Mutating a minibinder against a TlpA family protein disulfide reductase

Our target was a TlpA family protein disulfide reductase from Burkholderiales: MLAAAGTASAAALEPGTLAPDIALPQANLPIGRLSDLRGRVVYLDFWASWCGPCRLSFPWMARLQANHQARGLQVLALNLDERRADADAFLARTPAAFGVAFDASGEGAKRFGVKGMPSSALIDANGRLLWQHRGFRLDEAPELERRIVEALPRQ

The binder started from this sequence: PRYFRRFLRYARRNGYDRLLRMDEDELLRLARENLRHAYRFQNRVYGDDDEDVDDLDDEELDRRLDRFYDYVERQIPDFLGYNPAEWILQQ

A model of the two together, with the target as the first chain:
């Protein structure tokens, strides 16, 4: 029995659709998959130890988490290193004051279409993808934060 | 190599003064190694195993870096998210 052809949007992630419910192995939060974060707006970051701009984004993400946690923001940085030791060395030098999980297989990154790093996605409290963003530059950070704050409940 | 002049210009334009003080041979070695990391990721995740990135010699990596810096100067598609300057600064 062959399954029917996929939907018209099966080839790409589109804003407004449900984000892939990816696994979040070894998270530093009591979660195992992205759907466990329903009820919170999730800023999902994809990073690796060899990603230069990721060192710039981590302090910014820590401030983002601290400033907006009470309004329902969860920053979650999904590591894509093949070797956990490389991720641990990065974290020893660049601490994460936010959620972290580890995706050595890269399957989560693949489902989000991540081809380079850093990459990020904003997911609303109902699990719908609001947008994706490639790269990270300090001069873009204020606008990126504005877009994140727009997705949060008022107050 | 041609990309090296562009790398130095990029570093000046973006305020990477510490890169401008580093030894040039070390900069080249690190830029090549960072590009290998990006290719290893692509091969692992998307199954592009036709190419063994450890078999790429310095000349081939330099040619690819030349193409990368042409993209930076004109307009970058988000290919690999490659930016060796930031990675080198934190080594």
């Amino acid at each position: 029995m062959l399954a029917a052809a996929g939907t018209a949007s099966a080839a790409a992630l589109e804003p407004g659709t449900l984000a892939p419910d990816i696994a979040l192995p070894q998270a530093n939060l009591p979660i195992g998959r992205l759907s466990d974060l329903r009820g919170r707006v999730v800023y999902l970051d994809f990073w690796a130890s060899w990603c230069g701009p990721c060192r710039l984004s981590f302090p910014w993400m820590a401030r983002l988490q601290a400033n907006h946690q009470a309004r329902g923001l969860q920053v979650l940085a999904l590591n894509l290193d093949e070797r956990r030791a490389d991720a641990d060395a990065f974290l020893a030098r660049t601490p994460a004051a936010f959620g972290v999980a580890f995706d050595a297989s890269g399957e989560g990154a693949k489902r989000f279409g991540v081809k380079g790093m850093p990459s990020s996605a904003l997911i609303d409290a109902n699990g719908r993808l609001l947008w994706q963003h490639r790269g990270f530059r300090l001069d873009e950070a204020p606008e990126l934060e504005r877009r994140i704050v727009e997705a949060l409940p008022r107050q | 190599p041609r990309y090296f002049r562009r790398f130095l210009r990029y570093a000046r334009r973006n305020g990477y003064d510490r890169l401008l003080r580093m030894d040039e041979d070390e900069l080249l070695r690190l830029a090549r190694e960072n590009l290998r990391h990006a290719y290893r990721f692509q091969n692992r995740v998307y199954g592009d195993d036709d190419e063994d990135v450890d078999d790429l010699d310095d000349e081939e990596l330099d040619r690819r870096l030349d193409r990368f810096y042409d993209y930076v100067e004109r307009q970058i598609p988000d290919f690999l998210g490659y930016n060796p300057a930031e990675w080198i600064l934190q080594q």

All the structures and outcomes here were computed, and none was measured by experiment.

The first mutant took binder Glu86 to Gln in helix 5, where the glutamate had rested against the target's Gly52 and Leu56. It was predicted to perform better than the starting design. Gln86 kept only the Gly52 contact, while binder Gln90 gained a hydrogen bond to that glycine's backbone, and a backbone bond to target Met117 disappeared. A neutral amide may have suited this uncharged spot better. This mutant became the current lead.

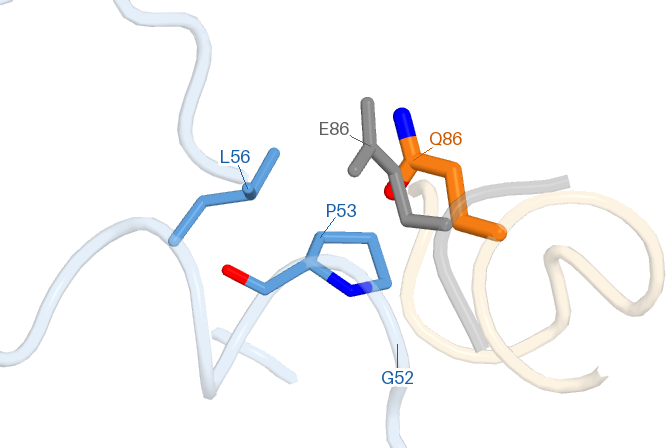
Glu86 to Gln, with the old side chain in gray, the new one in orange, and target Gly52, Pro53 and Leu56 in blue. Here and below, any dashes link polar atoms that lie close in one sampled model; the description keeps to bonds found in a majority of the models.

Next came Gln42 to Phe in binder helix 3, replacing a side chain that hydrogen-bonded to the backbone of target Lys115. The prediction classed this mutation as affinity-enhancing. Phe42 only grazed Lys115, but the binder shifted: its Arg40 formed a salt bridge with target Glu82, and its Tyr82 reached target Pro53 and the Phe136 backbone. The benefit probably came from that repositioning. The current lead now carried both mutations.

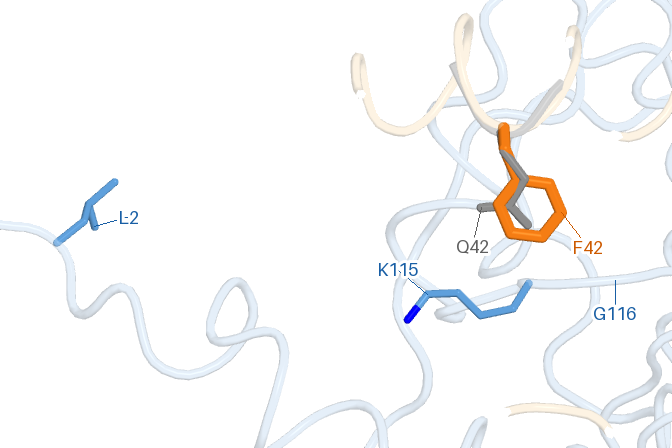
Gln42 to Phe, with target Leu2, Lys115 and Gly116.

Back in helix 5, binder Trp87 lay against the target's Trp50, and the mutation was Trp87 to Tyr. Modelled in the complex, this mutant seemed a far weaker binder and was dropped. The tyrosine still met Trp50, but the binder moved and lost its salt bridges to target Glu82. Perhaps the larger indole ring was needed to seat it.

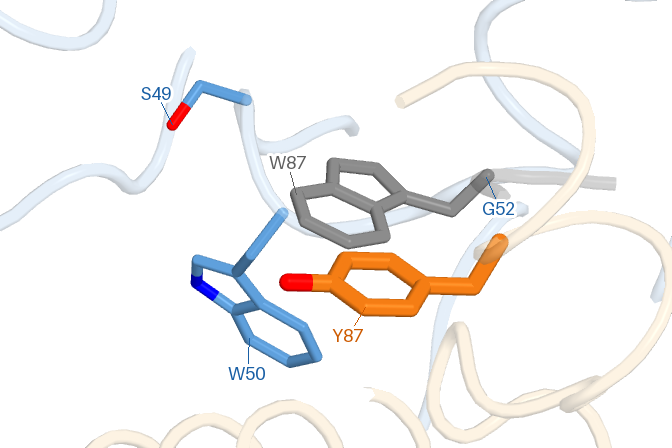
Trp87 to Tyr, with target Ser49, Trp50 and Gly52.

In the same helix, Tyr82 to Arg replaced a residue that touched target Pro53 and Arg137 and hydrogen-bonded to the Phe136 backbone. With it introduced, predicted affinity fell sharply, and the current lead stayed. The mutant could not be placed reliably on the target, so we can only suspect that losing the ring and putting a positive charge near Arg137 were to blame.

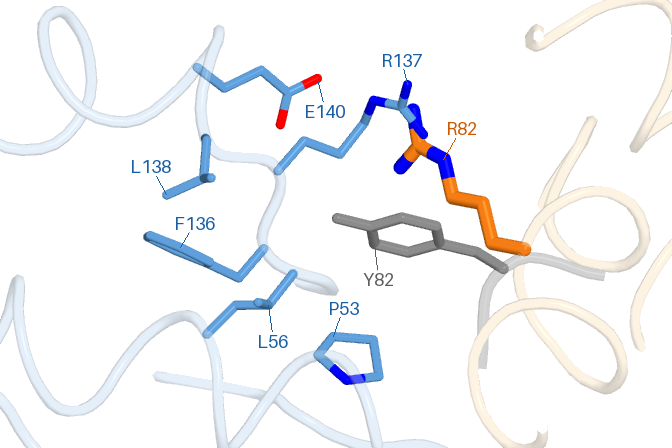
Tyr82 to Arg, overlaid on the earlier design's pose, with target Pro53, Phe136 and Arg137.

Then two binder mutations came together, Phe42 to Glu and, in a loop, Ile76 to Asp. Both old residues touched target Lys115, the phenylalanine only lightly. The pair was predicted to perform far worse than the current lead. Neither acid formed a salt bridge with the lysine: Glu42 brushed it, and Asp76 had no lasting contact. The binder shifted, undoing the contacts its Arg40 and Tyr82 had gained earlier. This mutant could not tell us which change was responsible.

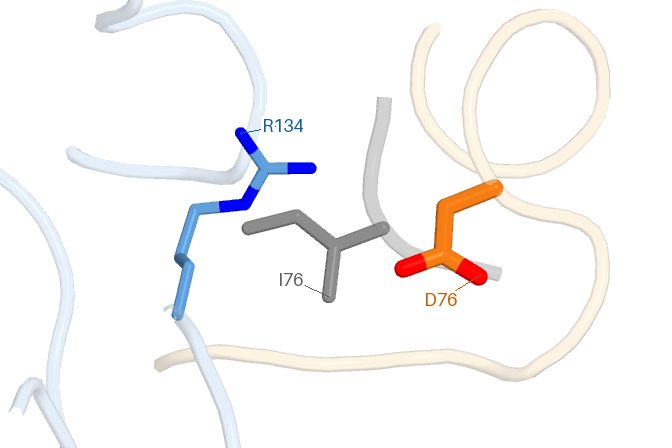
Ile76 to Asp, with the old binder overlaid on the new pose and target Arg134 drawn.

Now consider binder Arg44 in helix 3, which hydrogen-bonded to the backbones of target Leu80 and Ala104 and formed a salt bridge with Glu82. The mutation was Arg44 to Gln. It was computed to be strongly affinity-reducing and was set aside. Gln44 retained just the Ala104 bond, and new contacts elsewhere did not compensate. A shorter, neutral side chain apparently could not serve all these partners at once.

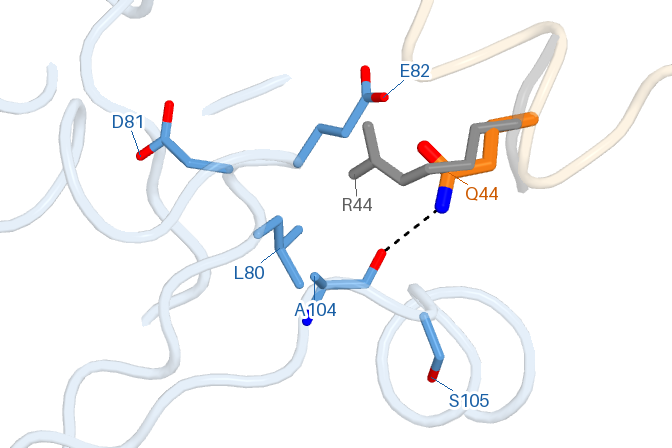
Arg44 to Gln, with target Leu80, Glu82 and Ala104.

Earlier along that helix, His37 to Arg replaced a ring that leaned on target Trp50. In the model, this mutant looked like a much weaker binder and went no further. Yet Arg37 kept the Trp50 contact and added a hydrogen bond to target Ser49 and salt bridges to Asp81 and Asp86. The binder also moved, losing contacts with target Lys115, Arg137 and Pro53, so the local gains may have come at the expense of the overall fit.

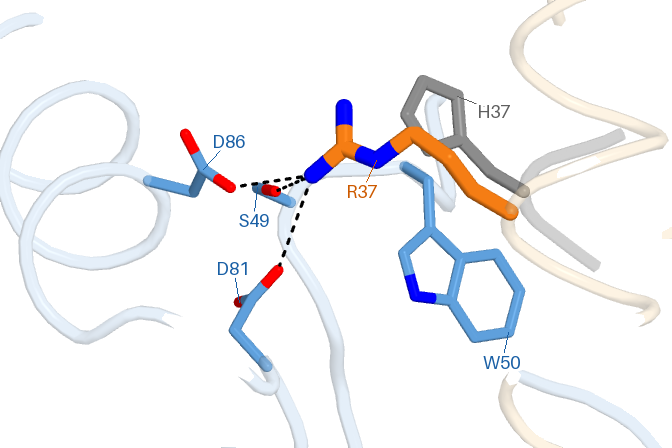
His37 to Arg, with target Ser49, Trp50, Asp81 and Asp86.

The next mutant combined Phe41 to Val with Arg44 to Asn. Binder Phe41 had nestled among target Trp50, Leu80 and Met117, while Arg44 held Leu80, Glu82 and Ala104. With both changes, predicted affinity dropped steeply, and neither was kept. No trustworthy complex emerged. Shortening two neighbouring side chains plausibly removed both hydrophobic and polar support, though their effects could not be separated.

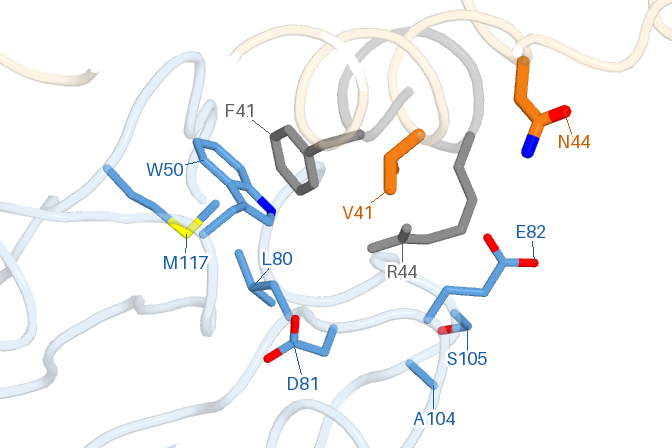
Phe41 to Val and Arg44 to Asn, overlaid on the earlier design's pose, with target Trp50, Leu80, Glu82, Ala104 and Met117.

Arg44 to His then put a ring in place of that same link to target Leu80, Glu82 and Ala104. It was predicted to perform worse than the current lead. His44 touched Glu82 and hydrogen-bonded to the backbones of target Ala104 and Ser105, but the binder shifted, and the salt bridge and Leu80 bond were gone. The added Ser105 bond may explain why histidine cost less than glutamine.

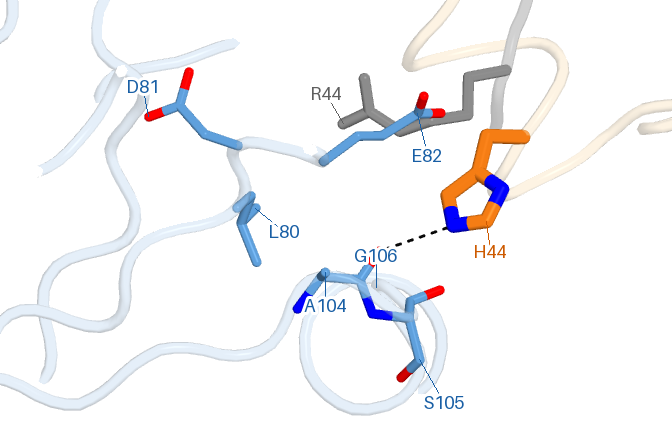
Arg44 to His, with target Leu80, Glu82, Ala104 and Ser105.

In binder helix 5, Trp87 to Gly arrived with Gln90 to Tyr. The tryptophan had touched target Trp50, and the glutamine had hydrogen-bonded to target Gly52, Arg55 and Arg93. The calculation marked the pair as severely affinity-reducing, and it was discarded. Gly87 made no stable contact, and Tyr90 lay against Trp50 and Gly52 without those bonds. As the binder moved, its Asn34 and Ala38 also let go of Trp50. Losing the indole probably hurt, as before, but either mutation could have contributed.

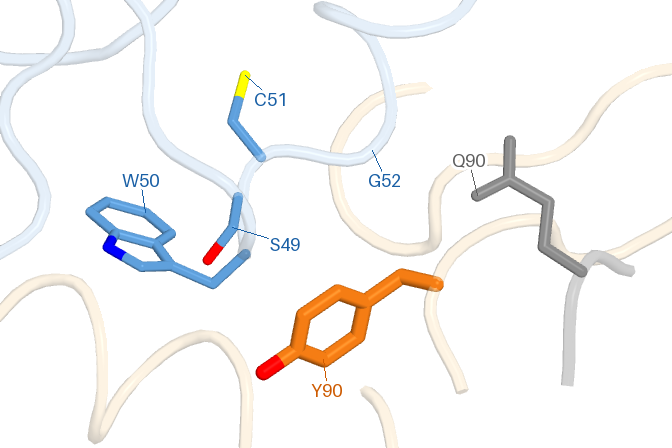
Gln90 to Tyr, with the old binder overlaid on the new pose and target Trp50, Cys51 and Gly52 drawn.

Over in binder helix 4, Tyr71 to Gln changed a residue that only skimmed target Lys115. The modelled mutant appeared to bind far more weakly than the current lead. Gln71 found no steady partner, and the binder shifted, losing contacts made by its Arg40 and Tyr82. The tyrosine's own faint contact could not explain so large an effect; it may have braced the binder's fold.

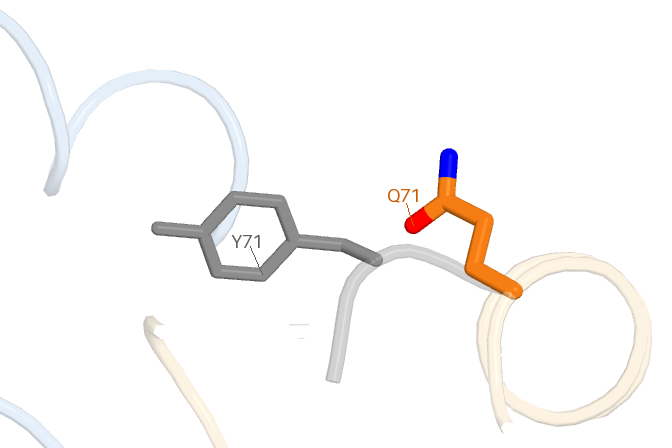
Tyr71 to Gln, with the old binder overlaid on the new pose and no target residue near enough to draw.

Phe79 to Glu, in helix 5, swapped a binder ring touching target Trp50 for an acid. Expected affinity fell far below that of the current lead. In a shifted complex, Glu79 made only glancing contact with target Gly116, Met117, Arg134 and Gly135, and formed no salt bridge. A carboxylate is costly to take out of water, which likely made it a poor substitute here.

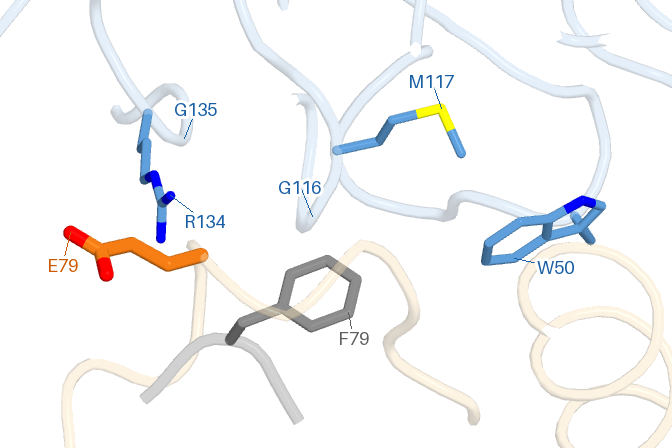
Phe79 to Glu, with target Trp50, Met117 and Arg134.

With Arg44 to Val we returned to the binder's link to target Leu80, Glu82 and Ala104. This mutant was predicted to perform much worse than the current lead. Val44 scarcely reached target Ser105, and extra packing by binder Phe41 and Phe42 did not make up for it. Like glutamine and histidine, valine lost the salt bridge, suggesting that this site needed arginine's reach and charge.

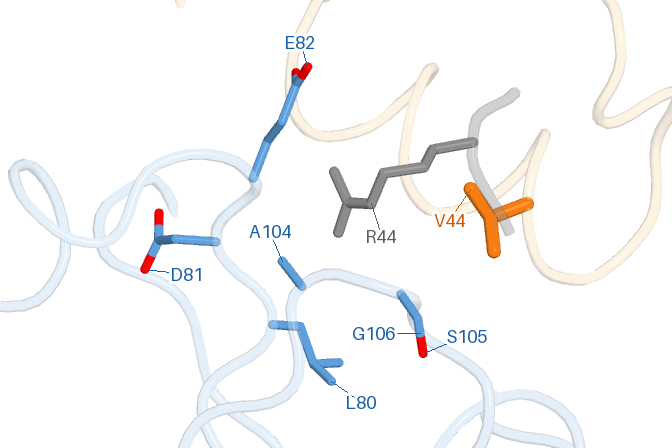
Arg44 to Val, with target Leu80, Glu82, Ala104 and Ser105.

Nearby in helix 3, binder Tyr46 lay across target Lys110, Val114 and Lys115 and hydrogen-bonded to the Val114 backbone. The mutation was Tyr46 to Gln. It was predicted to be strongly affinity-reducing and was not retained. Gln46 kept only a trace of contact with Lys115, and binder Val45 left Lys110 as the complex rearranged. An amide apparently could not replace the ring's broad surface.

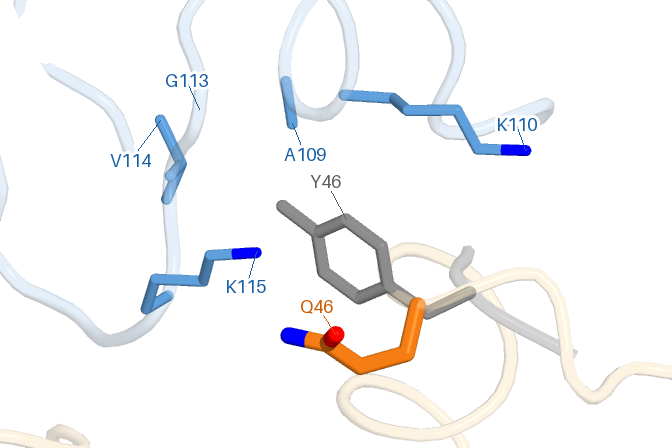
Tyr46 to Gln, with target Lys110, Val114 and Lys115.

Tyr46 to Asp placed a negative charge where the ring had met those two target lysines. As modelled, it too seemed a far weaker binder than the current lead. Asp46 did form a salt bridge with Lys115, but the binder shifted and the Lys110 and Val114 contacts vanished. Lysines have long hydrocarbon stems, and covering these may have mattered more than pairing with their charges.

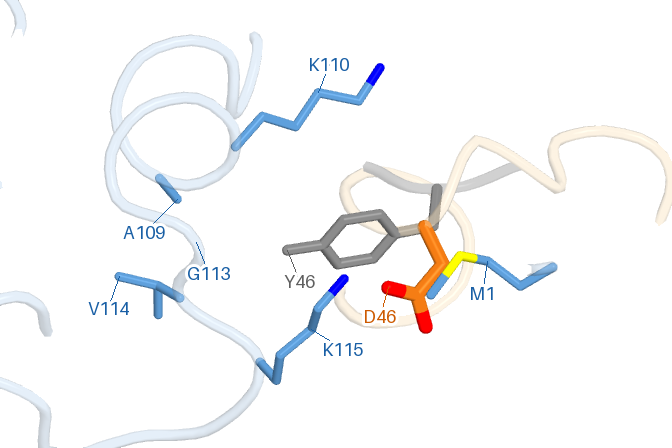
Tyr46 to Asp, with target Lys110, Val114 and Lys115.

Another mutant paired Ile76 to Asp in the binder's loop with Pro84 to Val in helix 5. The isoleucine had rested on target Lys115, and the proline had no consistent target contact. With these introduced, predicted affinity rose, and both joined the current lead. Asp76 merely brushed target Arg134, and Val84 stayed clear of the target. Binder Phe41 gained contact with target Lys115, binder Trp87 met target Gly52, and binder Asn83 bonded to the target's Met117 backbone, although some other hydrogen bonds were lost. Replacing proline may have relaxed the helix, but neither mutation was tested alone. Asp76 was at least tolerable in this company.

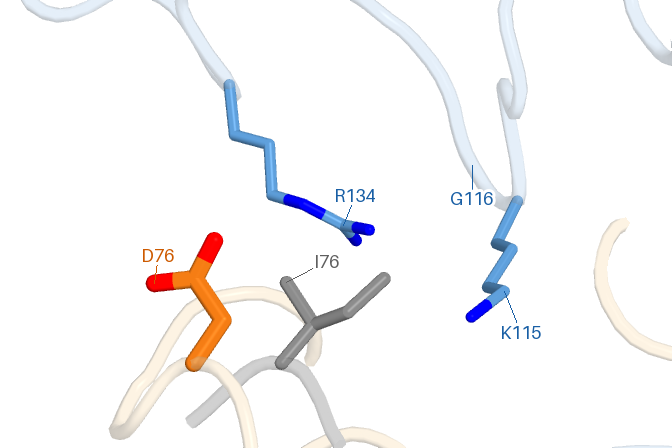
Ile76 to Asp, with target Lys115, Gly116 and Arg134.

Phe42 to Tyr added a hydroxyl to a binder ring that by now sat against target Lys115. It was predicted to perform on par with the current lead, which was kept. Tyr42 made the same contact, so the hydroxyl seemed to add little.

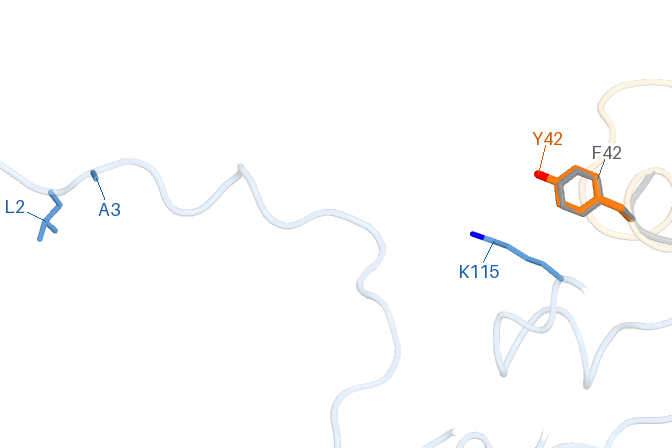
Phe42 to Tyr, with target Leu2, Ala3 and Lys115.

The best design overall thus carried Gln42 to Phe, Ile76 to Asp, Pro84 to Val and Glu86 to Gln. Its interface was modelled with confidence, and it was predicted to bind far better than the starting design.

Its sequence was: PRYFRRFLRYARRNGYDRLLRMDEDELLRLARENLRHAYRFFNRVYGDDDEDVDDLDDEELDRRLDRFYDYVERQDPDFLGYNVAQWILQQ

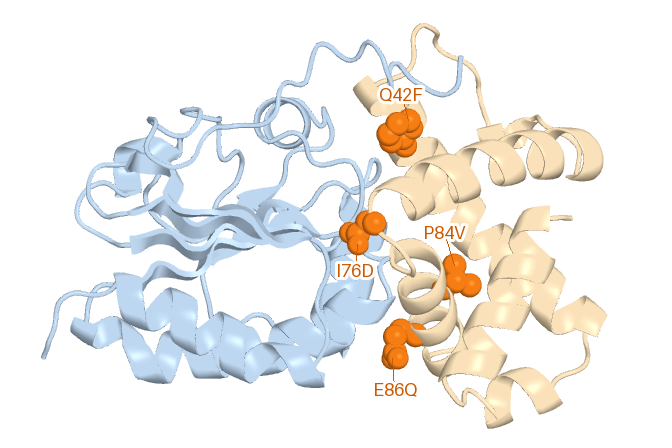
The whole final complex, with the target in pale blue, the binder in pale orange, and side chains that differ from the start as orange spheres.

So what did this target want from a binder? The predictions favored rings around its Trp50 and Met117, supplied by binder His37, Phe41, Phe79 and Trp87, although Phe41 was never changed alone. They favored a long, positive Arg44 against target Glu82 and the nearby backbone, Tyr46 across target Lys110, Val114 and Lys115, and Tyr82 against target Pro53 and Arg137. Elsewhere on the binder, they preferred Phe or Tyr at position 42, neutral Gln at 86, Asp76 together with Val84, and Tyr71 left in place.

What they disfavored was shortening Arg44, shrinking Trp87, or trading the interface rings for charged or small polar side chains. Even a new salt bridge did not rescue predicted binding when packing was lost along the way.